# Fitting a small helical binder to a ribosyltransferase surface

## The covered surface

The target is S-adenosylmethionine tRNA ribosyltransferase from Mycobacterium, in a sequence that may be only one domain of it. The binder covers a surface with two characters: a patch with aromatic and other nonpolar side chains, and arginines that spread positive charge around it. The binder is a minibinder of 67 residues.

Target sequence: MVDELRRVLAGGGAAARHAEIALGEGPLRQRLSASIRALAEHRGPRSSICPSDAARAVGGNDWRDLMADAYGAARELAKGGSIEITQRGAVLDPAGQWRGPIRIRSTGRRS

Starting design: SRFRADLEEMLREPGPSPERAEAMRAFARRIESLPPEEARRYFEEYGERDFGDDWEFLQLVRSYLEQ

Structure prediction before any mutation:
């Protein structure tokens, strides 16, 4: 996943700013949020990522320790409208108590 | 089954190689074939060993076993 962030950074545009933050030295939660944004936007609204993709891009061998924060970052971003949290093709309430794995996708440009 | 349908939905997204996807299917079939207590022990013994990098798959199996 780090390689995907580096490709996003090299590609320029808005997603590259998120990739730069994710690869930087800022606070962990900020880096996780940026990782989600960069990866989800790069894959586009017709695809999705898992929370663990974002955690791996930032956390190296310790990525599992980041999973609670990755879920928290995803909820915050979804509340803000930049991404959607989905399960079985349905958009979930970002404040809900979901069961099972979820996906994250970009909402695109003011779609 | 709902569990199997959820797995296929997970695998439809850009995700694991075809080879890894088939390993997940085989693991899920084994979990479904076992009585609940044995399935739980099988998951505890082999889940992390074989799928430790597949967080969301492990969450799916865990969610099934909690029912």
């Amino acid at each position: 996943m780090v390689d995907e962030l580096r490709r996003v950074l090299a590609g320029g545009g808005a997603a590259a700013r998120h990739a730069e933050i994710a690869l930087g030295e800022g606070p962990l939660r900020q880096r996780l949020s940026a990782s989600i944004r960069a990866l989800a936007e790069h894959r586009g609204p017709r695809s999705s990522i898992c929370p663990s993709d974002a955690a791996r891009a930032v956390g190296g061998n310790d990525w599992r320790d980041l999973m609670a924060d990755a879920y928290g970052a995803a909820r915050e971003l979804a509340k803000g409208g930049s991404i959607e949290i989905t399960q079985r093709g349905a958009v979930l309430d970002p404040a809900g108590q979901w069961r099972g794995p979820i996906r994250i996708r970009s909402t695109g440009r003011r779609s | 089954s709902r569990f199997r349908a959820d797995l296929e939905e997970m695998l439809r997204e850009p995700g694991p190689s075809p080879e890894r996807a088939e390993a997940m299917r085989a693991f899920a079939r084994r979990i479904e074939s076992l009585p609940p207590e044995e399935a739980r022990r099988y998951f505890e013994e082999y889940g992390e060993r074989d799928f430790g990098d597949d967080w969301e798959f492990l969450q799916l199996v865990r969610s099934y076993l909690e029912q």

Everything below, shapes and rankings alike, came out of a structure prediction model, and no experiment has tested it.

In the starting design, helix 1 and helix 4 carried most of the contacts. On helix 1, binder Asp6 paired with target Arg88, Met10 rested against target Pro101, and Glu13 lay along target Arg103. On helix 4, binder Trp55 sat against target Trp63 and Met67, Glu56 hydrogen bonded to target Ser52, and Leu60 covered target Pro101. The loop before helix 4 reached target Arg56 and Arg64.

## Helix 1 beside target Arg103

The first variant had glutamine in place of Glu13, the helix 1 residue lying along target Arg103. It was predicted to bind better than the starting design and became the best design so far. Gln13 kept the contact with Arg103, while binder Trp55 gained contacts with target Ser52 and Tyr71, including a hydrogen bond to Tyr71. Met10 lost Pro101 and Glu56 lost its hydrogen bonds to Ser52, so the contacts only partly explain the gain.

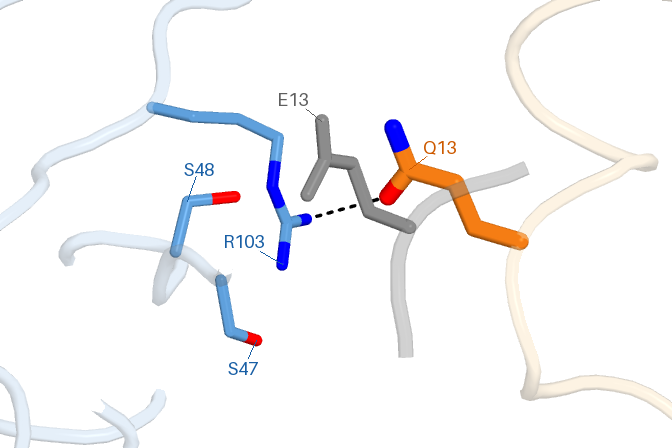
Glutamine (orange) in place of binder Glu13 (gray), with target Ser47, Ser48 and Arg103 in blue. Throughout, dashed lines are the polar contacts of just the one model drawn; the text follows the consensus of the predictions, so the two can differ.

Next came arginine in place of Ala5, also on helix 1, where the alanine had no steady contact with the target. The variant ranked level with the best design so far, which stayed as it was. Arg5 found no steady partner either, which probably explains why so little changed.

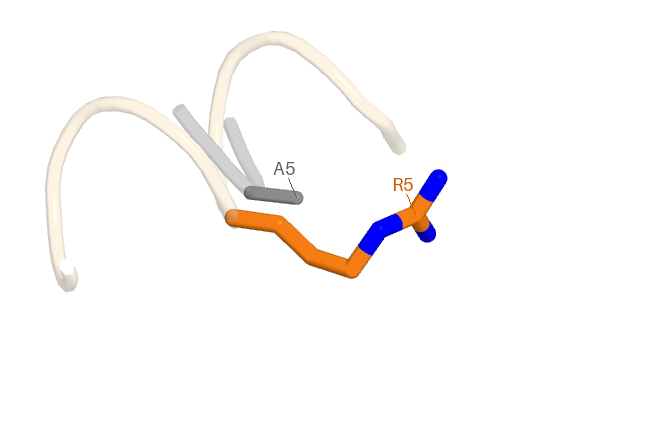
Arginine in place of binder Ala5, with no target residue close enough to be drawn.

## Tryptophan and glutamate on helix 4

In the design carrying Gln13, binder Glu56 lay against target Pro101 and formed a salt bridge with target Arg103. One variant put tyrosine in place of Glu56. It ranked worse and was dropped. Tyr56 touched target Cys50, Pro101 and Arg103, but it has no negative charge to offer the arginine, a likely reason for the loss. Binder Trp55 also lost its hydrogen bond to target Tyr71.

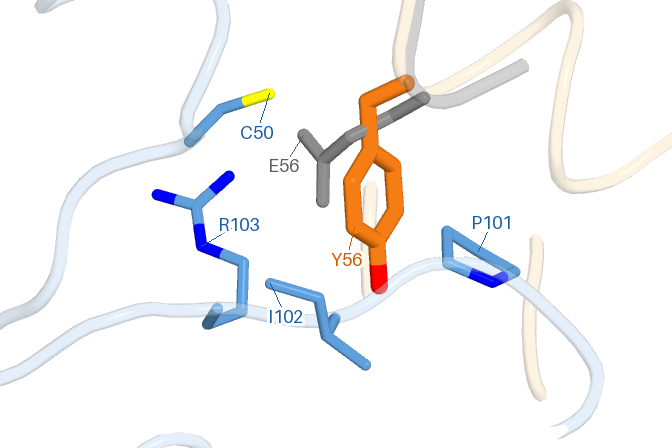
Tyrosine in place of binder Glu56, near target Cys50, Pro101, Ile102 and Arg103.

The neighboring residue was changed next, with phenylalanine in place of Trp55. The tryptophan had touched target Ser52, Trp63, Met67 and Tyr71, and hydrogen bonded to Tyr71. This replacement was predicted to impair binding, and Trp55 was kept. Phe55 still met Trp63, Met67 and Tyr71 but lost Ser52 and the hydrogen bond. A smaller ring with no polar group probably fills the site less well.

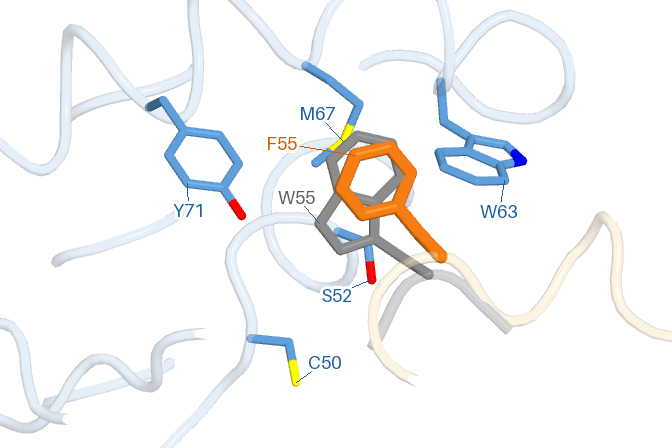
Phenylalanine in place of binder Trp55, near target Cys50, Ser52, Trp63, Met67 and Tyr71.

The following variant returned to position 56, with glutamine in place of Glu56 and its contacts to Pro101 and Arg103. It was predicted to bind far worse, and the model gave no trustworthy placement for the complex, so there are no new contacts to read. Glutamine is close to glutamate in size but uncharged, so the missing charge is the likeliest cause.

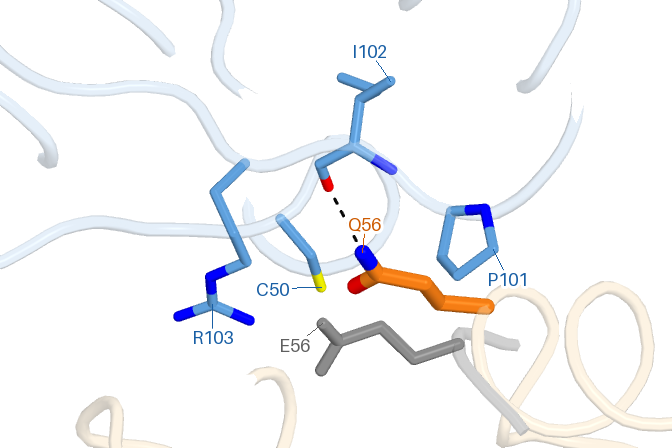
Glutamine in place of binder Glu56, near target Cys50, Pro101, Ile102 and Arg103.

## The arginine-lined edge and helix 1

Two replacements were then made together: glutamic acid in place of Arg2 and methionine in place of Asp53. Arg2, on helix 1, sat near target Arg88, a like charge. Asp53, in the loop, formed a salt bridge with target Arg64, and its backbone hydrogen bonded to target Arg56. The pair underperformed badly in silico and was not kept. The predicted complex was too uncertain to show contacts, and nothing here separates the two changes.

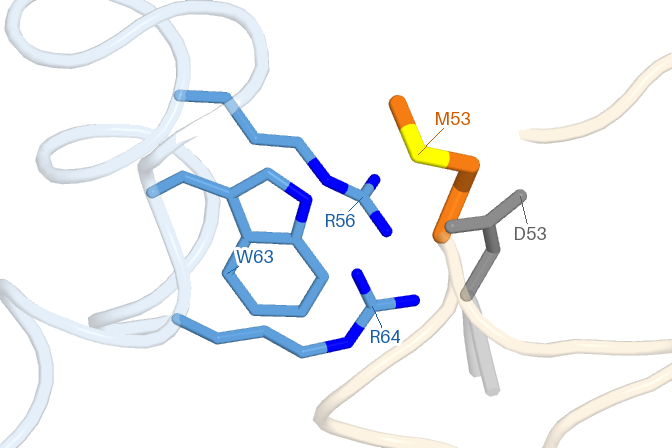
Methionine in place of binder Asp53, near target Arg56, Trp63 and Arg64.

Another variant had tryptophan in place of Gln13, which had been lying along target Arg103. It ranked far worse than the best design so far, although the complex could still be modelled. Trp13 reached target Ser47 as well as Arg103. Around it, binder Trp55 lost Ser52 and its hydrogen bond to Tyr71, and Glu56 exchanged its salt bridge with Arg103 for hydrogen bonds to Ser52. The large side chain may have disturbed these neighbors.

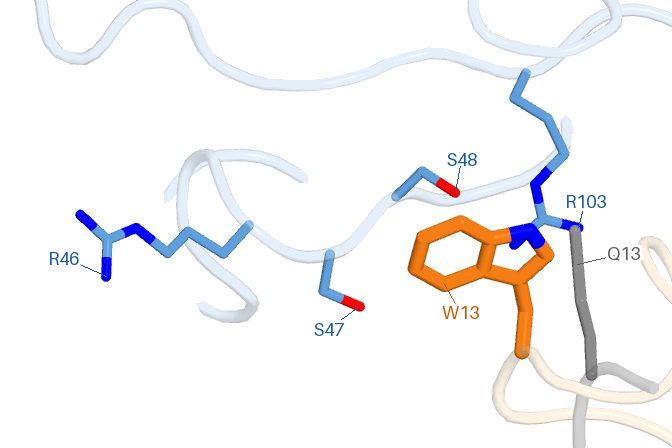
Tryptophan in place of binder Gln13, near target Arg46, Ser47, Ser48 and Arg103.

## Helix 4 over target Pro101

Position 56 came up again, this time with alanine in place of Glu56, still the residue touching target Pro101 and paired with Arg103. The replacement was expected to hurt binding severely, and the model could not settle on a complex. Alanine removes both the charge and most of the side chain, and either loss could contribute.

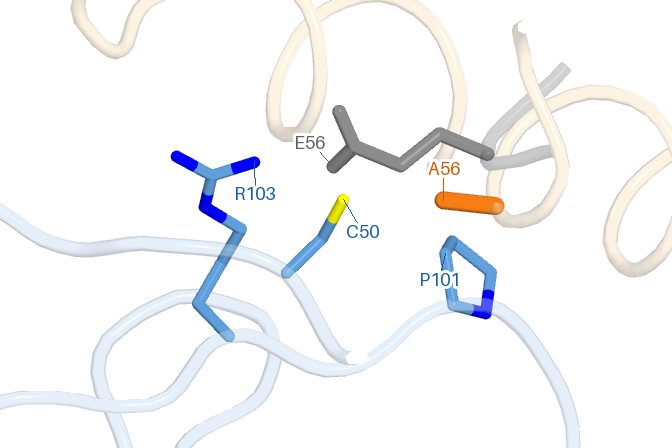
Alanine in place of binder Glu56, near target Cys50, Pro101 and Arg103.

Binder Gln59, a little further along helix 4, also rested against target Pro101. In the next variant serine stood in place of Gln59. It ranked far worse, again without a dependable complex. Serine is much shorter, so lost cover over the proline is a plausible reason.

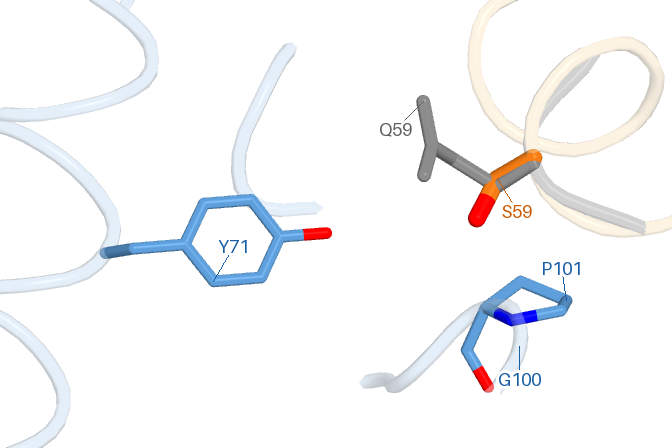
Serine in place of binder Gln59, laid onto the earlier design's pose, near target Tyr71, Gly100 and Pro101.

The same position then received isoleucine in place of Gln59, a nonpolar side chain facing the same proline. This too was predicted to bind far worse, with no reliable arrangement. Isoleucine is larger than serine and nonpolar, so size alone may not account for both results. Both replacements lack glutamine's amide, but the contacts don't show why that would matter.

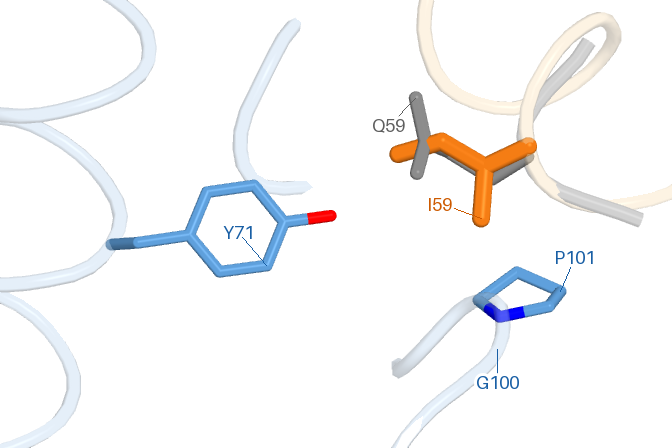
Isoleucine in place of binder Gln59, near target Tyr71, Gly100 and Pro101.

## Both helices around target Pro101 and Arg103

Next to Gln13, binder Pro14 had no steady contact with the target. One variant placed aspartic acid in place of Pro14. It outperformed the best design so far in silico and replaced it, so Gln13 and Asp14 were both carried forward. Asp14 formed a salt bridge with target Arg103, and this pairing of opposite charges probably helped. Glu56 gave up its own salt bridge with Arg103 and regained its hydrogen bonds to Ser52.

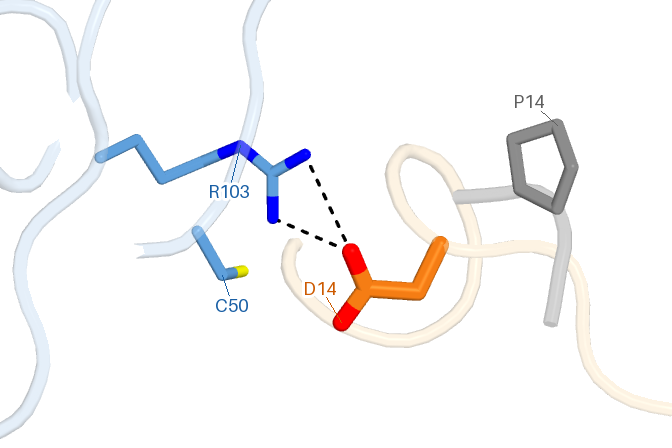
Aspartic acid in place of binder Pro14, near target Cys50 and Arg103.

On helix 4, binder Leu60 covered target Pro101. A variant with asparagine in place of Leu60 was predicted to bind far worse, and no clear complex emerged. Asparagine is similar in size but polar, so it is probably a poor partner for the nonpolar proline.

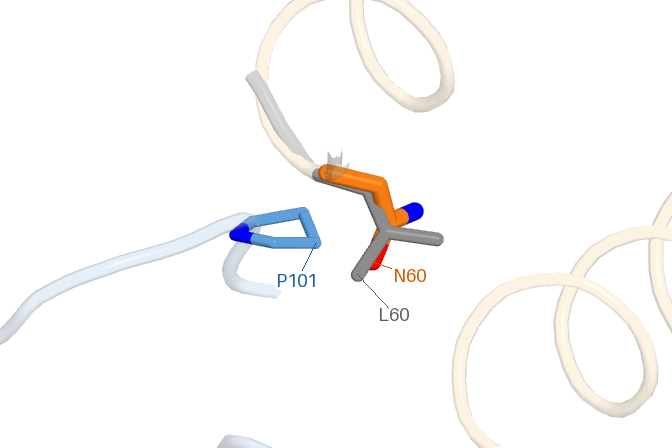
Asparagine in place of binder Leu60, near target Pro101.

By now binder Glu56 touched target Cys50 and Pro101 and hydrogen bonded to both the side chain and the backbone of Ser52. The next replacement was aspartic acid in place of Glu56. It ranked worse, and glutamate stayed. Asp56 kept Cys50 and Pro101 and paired with Arg103, but the Ser52 hydrogen bonds were gone, and Gln13 lost its contacts with Arg103. Aspartate keeps the charge on a shorter side chain, so reach is the likely shortfall.

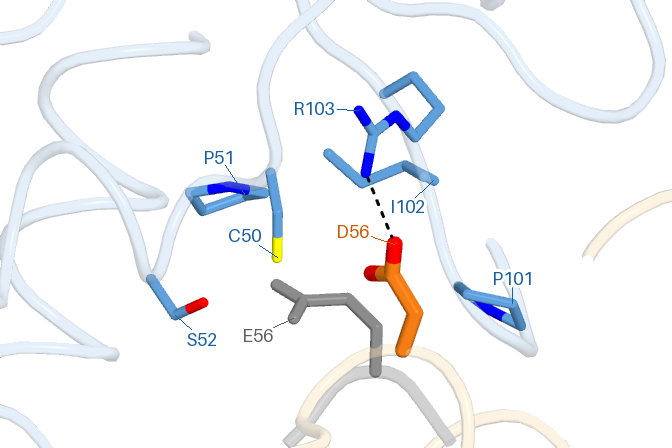
Aspartic acid in place of binder Glu56, near target Cys50, Pro51, Ser52, Pro101, Ile102 and Arg103.

Position 14 was revisited with leucine in place of Asp14, the residue paired with target Arg103. This was predicted to impair binding and was not carried forward. Leu14 made only marginal contact with Cys50 and Arg103, and binder Trp55 lost Ser52. An uncharged side chain cannot replace the salt bridge, which is probably the main cost.

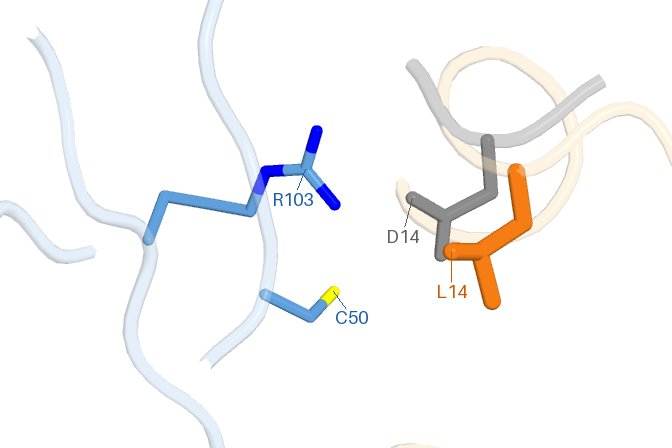
Leucine in place of binder Asp14, near target Cys50 and Arg103.

At the start of helix 1, threonine then stood in place of Arg2, the residue sitting near the like charge of target Arg88. The variant ranked worse, so Arg2 remained. Thr2 grazed Arg88, and binder Trp55 lost Ser52. Removing a like charge might have been expected to help; the contacts don't clearly explain why it did not.

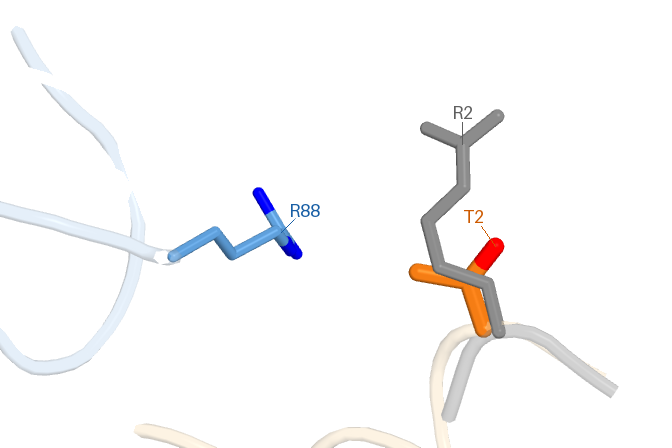
Threonine in place of binder Arg2, near target Arg88.

## The far end of helix 4

Near the end of helix 4, binder Ser63 made only slight contact with target Arg99 and Gly100. A variant carried tryptophan in place of Ser63. It was predicted to bind better and became the best design so far, now with Gln13, Asp14 and Trp63. The new binder Trp63 spread over target Gln87, Arg88, Arg99, Gly100 and Pro101. Its much larger aromatic surface is the likely source of the gain, even though Glu56 lost Cys50 and its hydrogen bonds to Ser52.

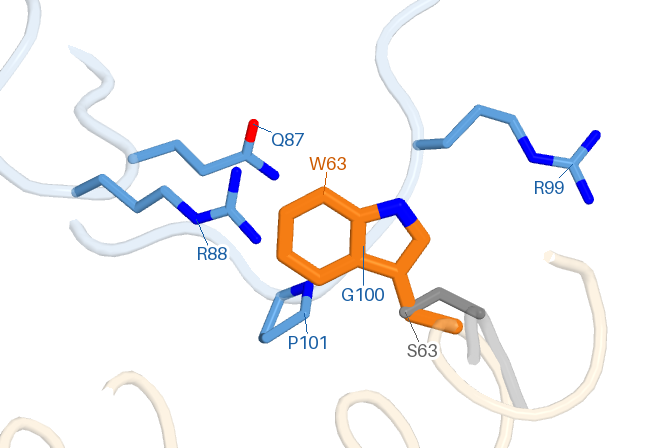
Tryptophan in place of binder Ser63, near target Gln87, Arg88, Arg99, Gly100 and Pro101.

In this new setting, binder Glu56 again formed a salt bridge with target Arg103. Aspartic acid in place of Glu56 was modelled once more. It ranked worse, as it had before Trp63 was present. Asp56 kept the salt bridge and touched Cys50, but Gln13 lost its hydrogen bond to target Ser48 and its packing against Arg103. Charge alone therefore seems insufficient, and the shorter side chain may again be to blame.

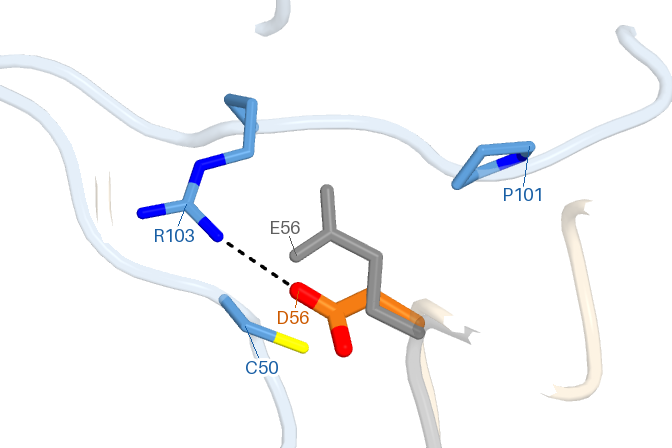
Aspartic acid in place of binder Glu56, near target Cys50, Pro101 and Arg103.

## The Trp55 site and the loop before helix 4

A double variant had glutamic acid in place of both Gln13 and Trp55. Gln13 hydrogen bonded to target Ser48 and Arg103, while Trp55 touched Ser52, Trp63, Met67 and Tyr71 and hydrogen bonded to Tyr71. Together the replacements were expected to hurt binding greatly, and no dependable complex was predicted. Putting a charge where an aromatic ring had met aromatic residues is a plausible problem, but the two effects cannot be separated.

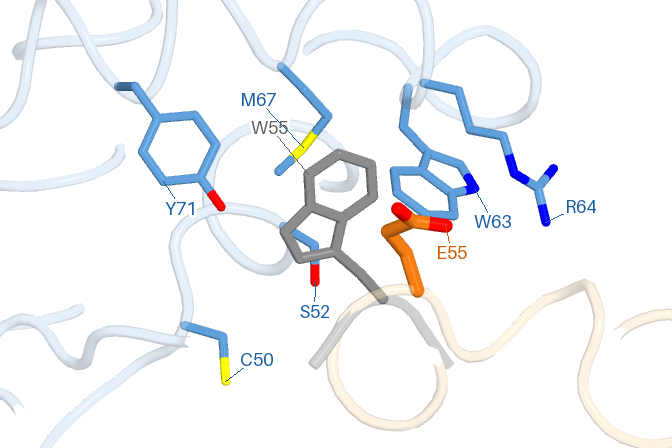
Glutamic acid in place of binder Trp55, near target Cys50, Ser52, Trp63, Arg64, Met67 and Tyr71.

Another pair fell in the loop: tyrosine in place of Gly52 and methionine in place of Asp53. The backbone of Gly52 hydrogen bonded to target Arg64. Asp53 made a backbone hydrogen bond to target Arg56 and a salt bridge with Arg64. The pair was predicted to improve binding, and both replacements were kept. The two backbone hydrogen bonds remained, Tyr52 lay against Arg64, and Met53 met target Trp63. This added side-chain contact may outweigh the lost salt bridge, though neither replacement can be credited alone.

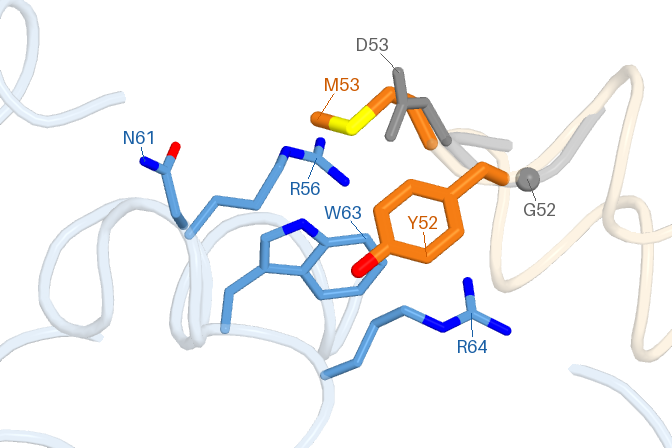
Tyrosine in place of binder Gly52 and methionine in place of Asp53, near target Arg56, Asn61, Trp63 and Arg64.

That variant was the last, and it is the best design overall. It carries Gln13, Asp14, Tyr52, Met53 and Trp63, and is predicted to bind far better than the starting design.

Final design: SRFRADLEEMLRQDGPSPERAEAMRAFARRIESLPPEEARRYFEEYGERDFYMDWEFLQLVRWYLEQ

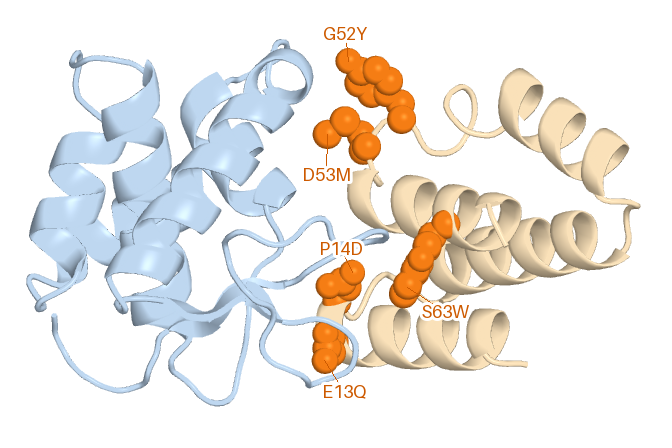
The whole final complex, with the target in pale blue, the binder in pale orange and the side chains that differ from the start as orange spheres.

## What this target wants from a binder

The predictions favor a nonpolar core ringed by well-placed charge. At binder position 55 they favor tryptophan, which meets target Trp63 and Met67 and hydrogen bonds to Tyr71; phenylalanine ranked worse. Leucine at 60 suits target Pro101, where asparagine fared far worse. Glutamine at 59 is best left alone, though the reason is unclear. At 63, a broad aromatic side chain is favored over serine.

Position 56 calls for both negative charge and length. Glutamate outranked aspartate in two settings, and also outranked tyrosine, glutamine and alanine. Beside target Arg103, an acid at 14 ranked above proline and leucine, while position 13 favored glutamine over glutamate in the starting design and over bulky tryptophan later.

Arginine at 2 ranked above threonine despite its like-charged neighbor; glutamate there was modelled only alongside another change. In the loop, tyrosine at 52 and methionine at 53 are favored as a pair. Methionine at 53 also appeared in a pair that ranked far worse, so its own effect remains open.

What the predictions advise against is removing charge or length at 56, adding bulk at 13, or placing a polar side chain at 60. Changes away from the contact surface, as at position 5, offer little.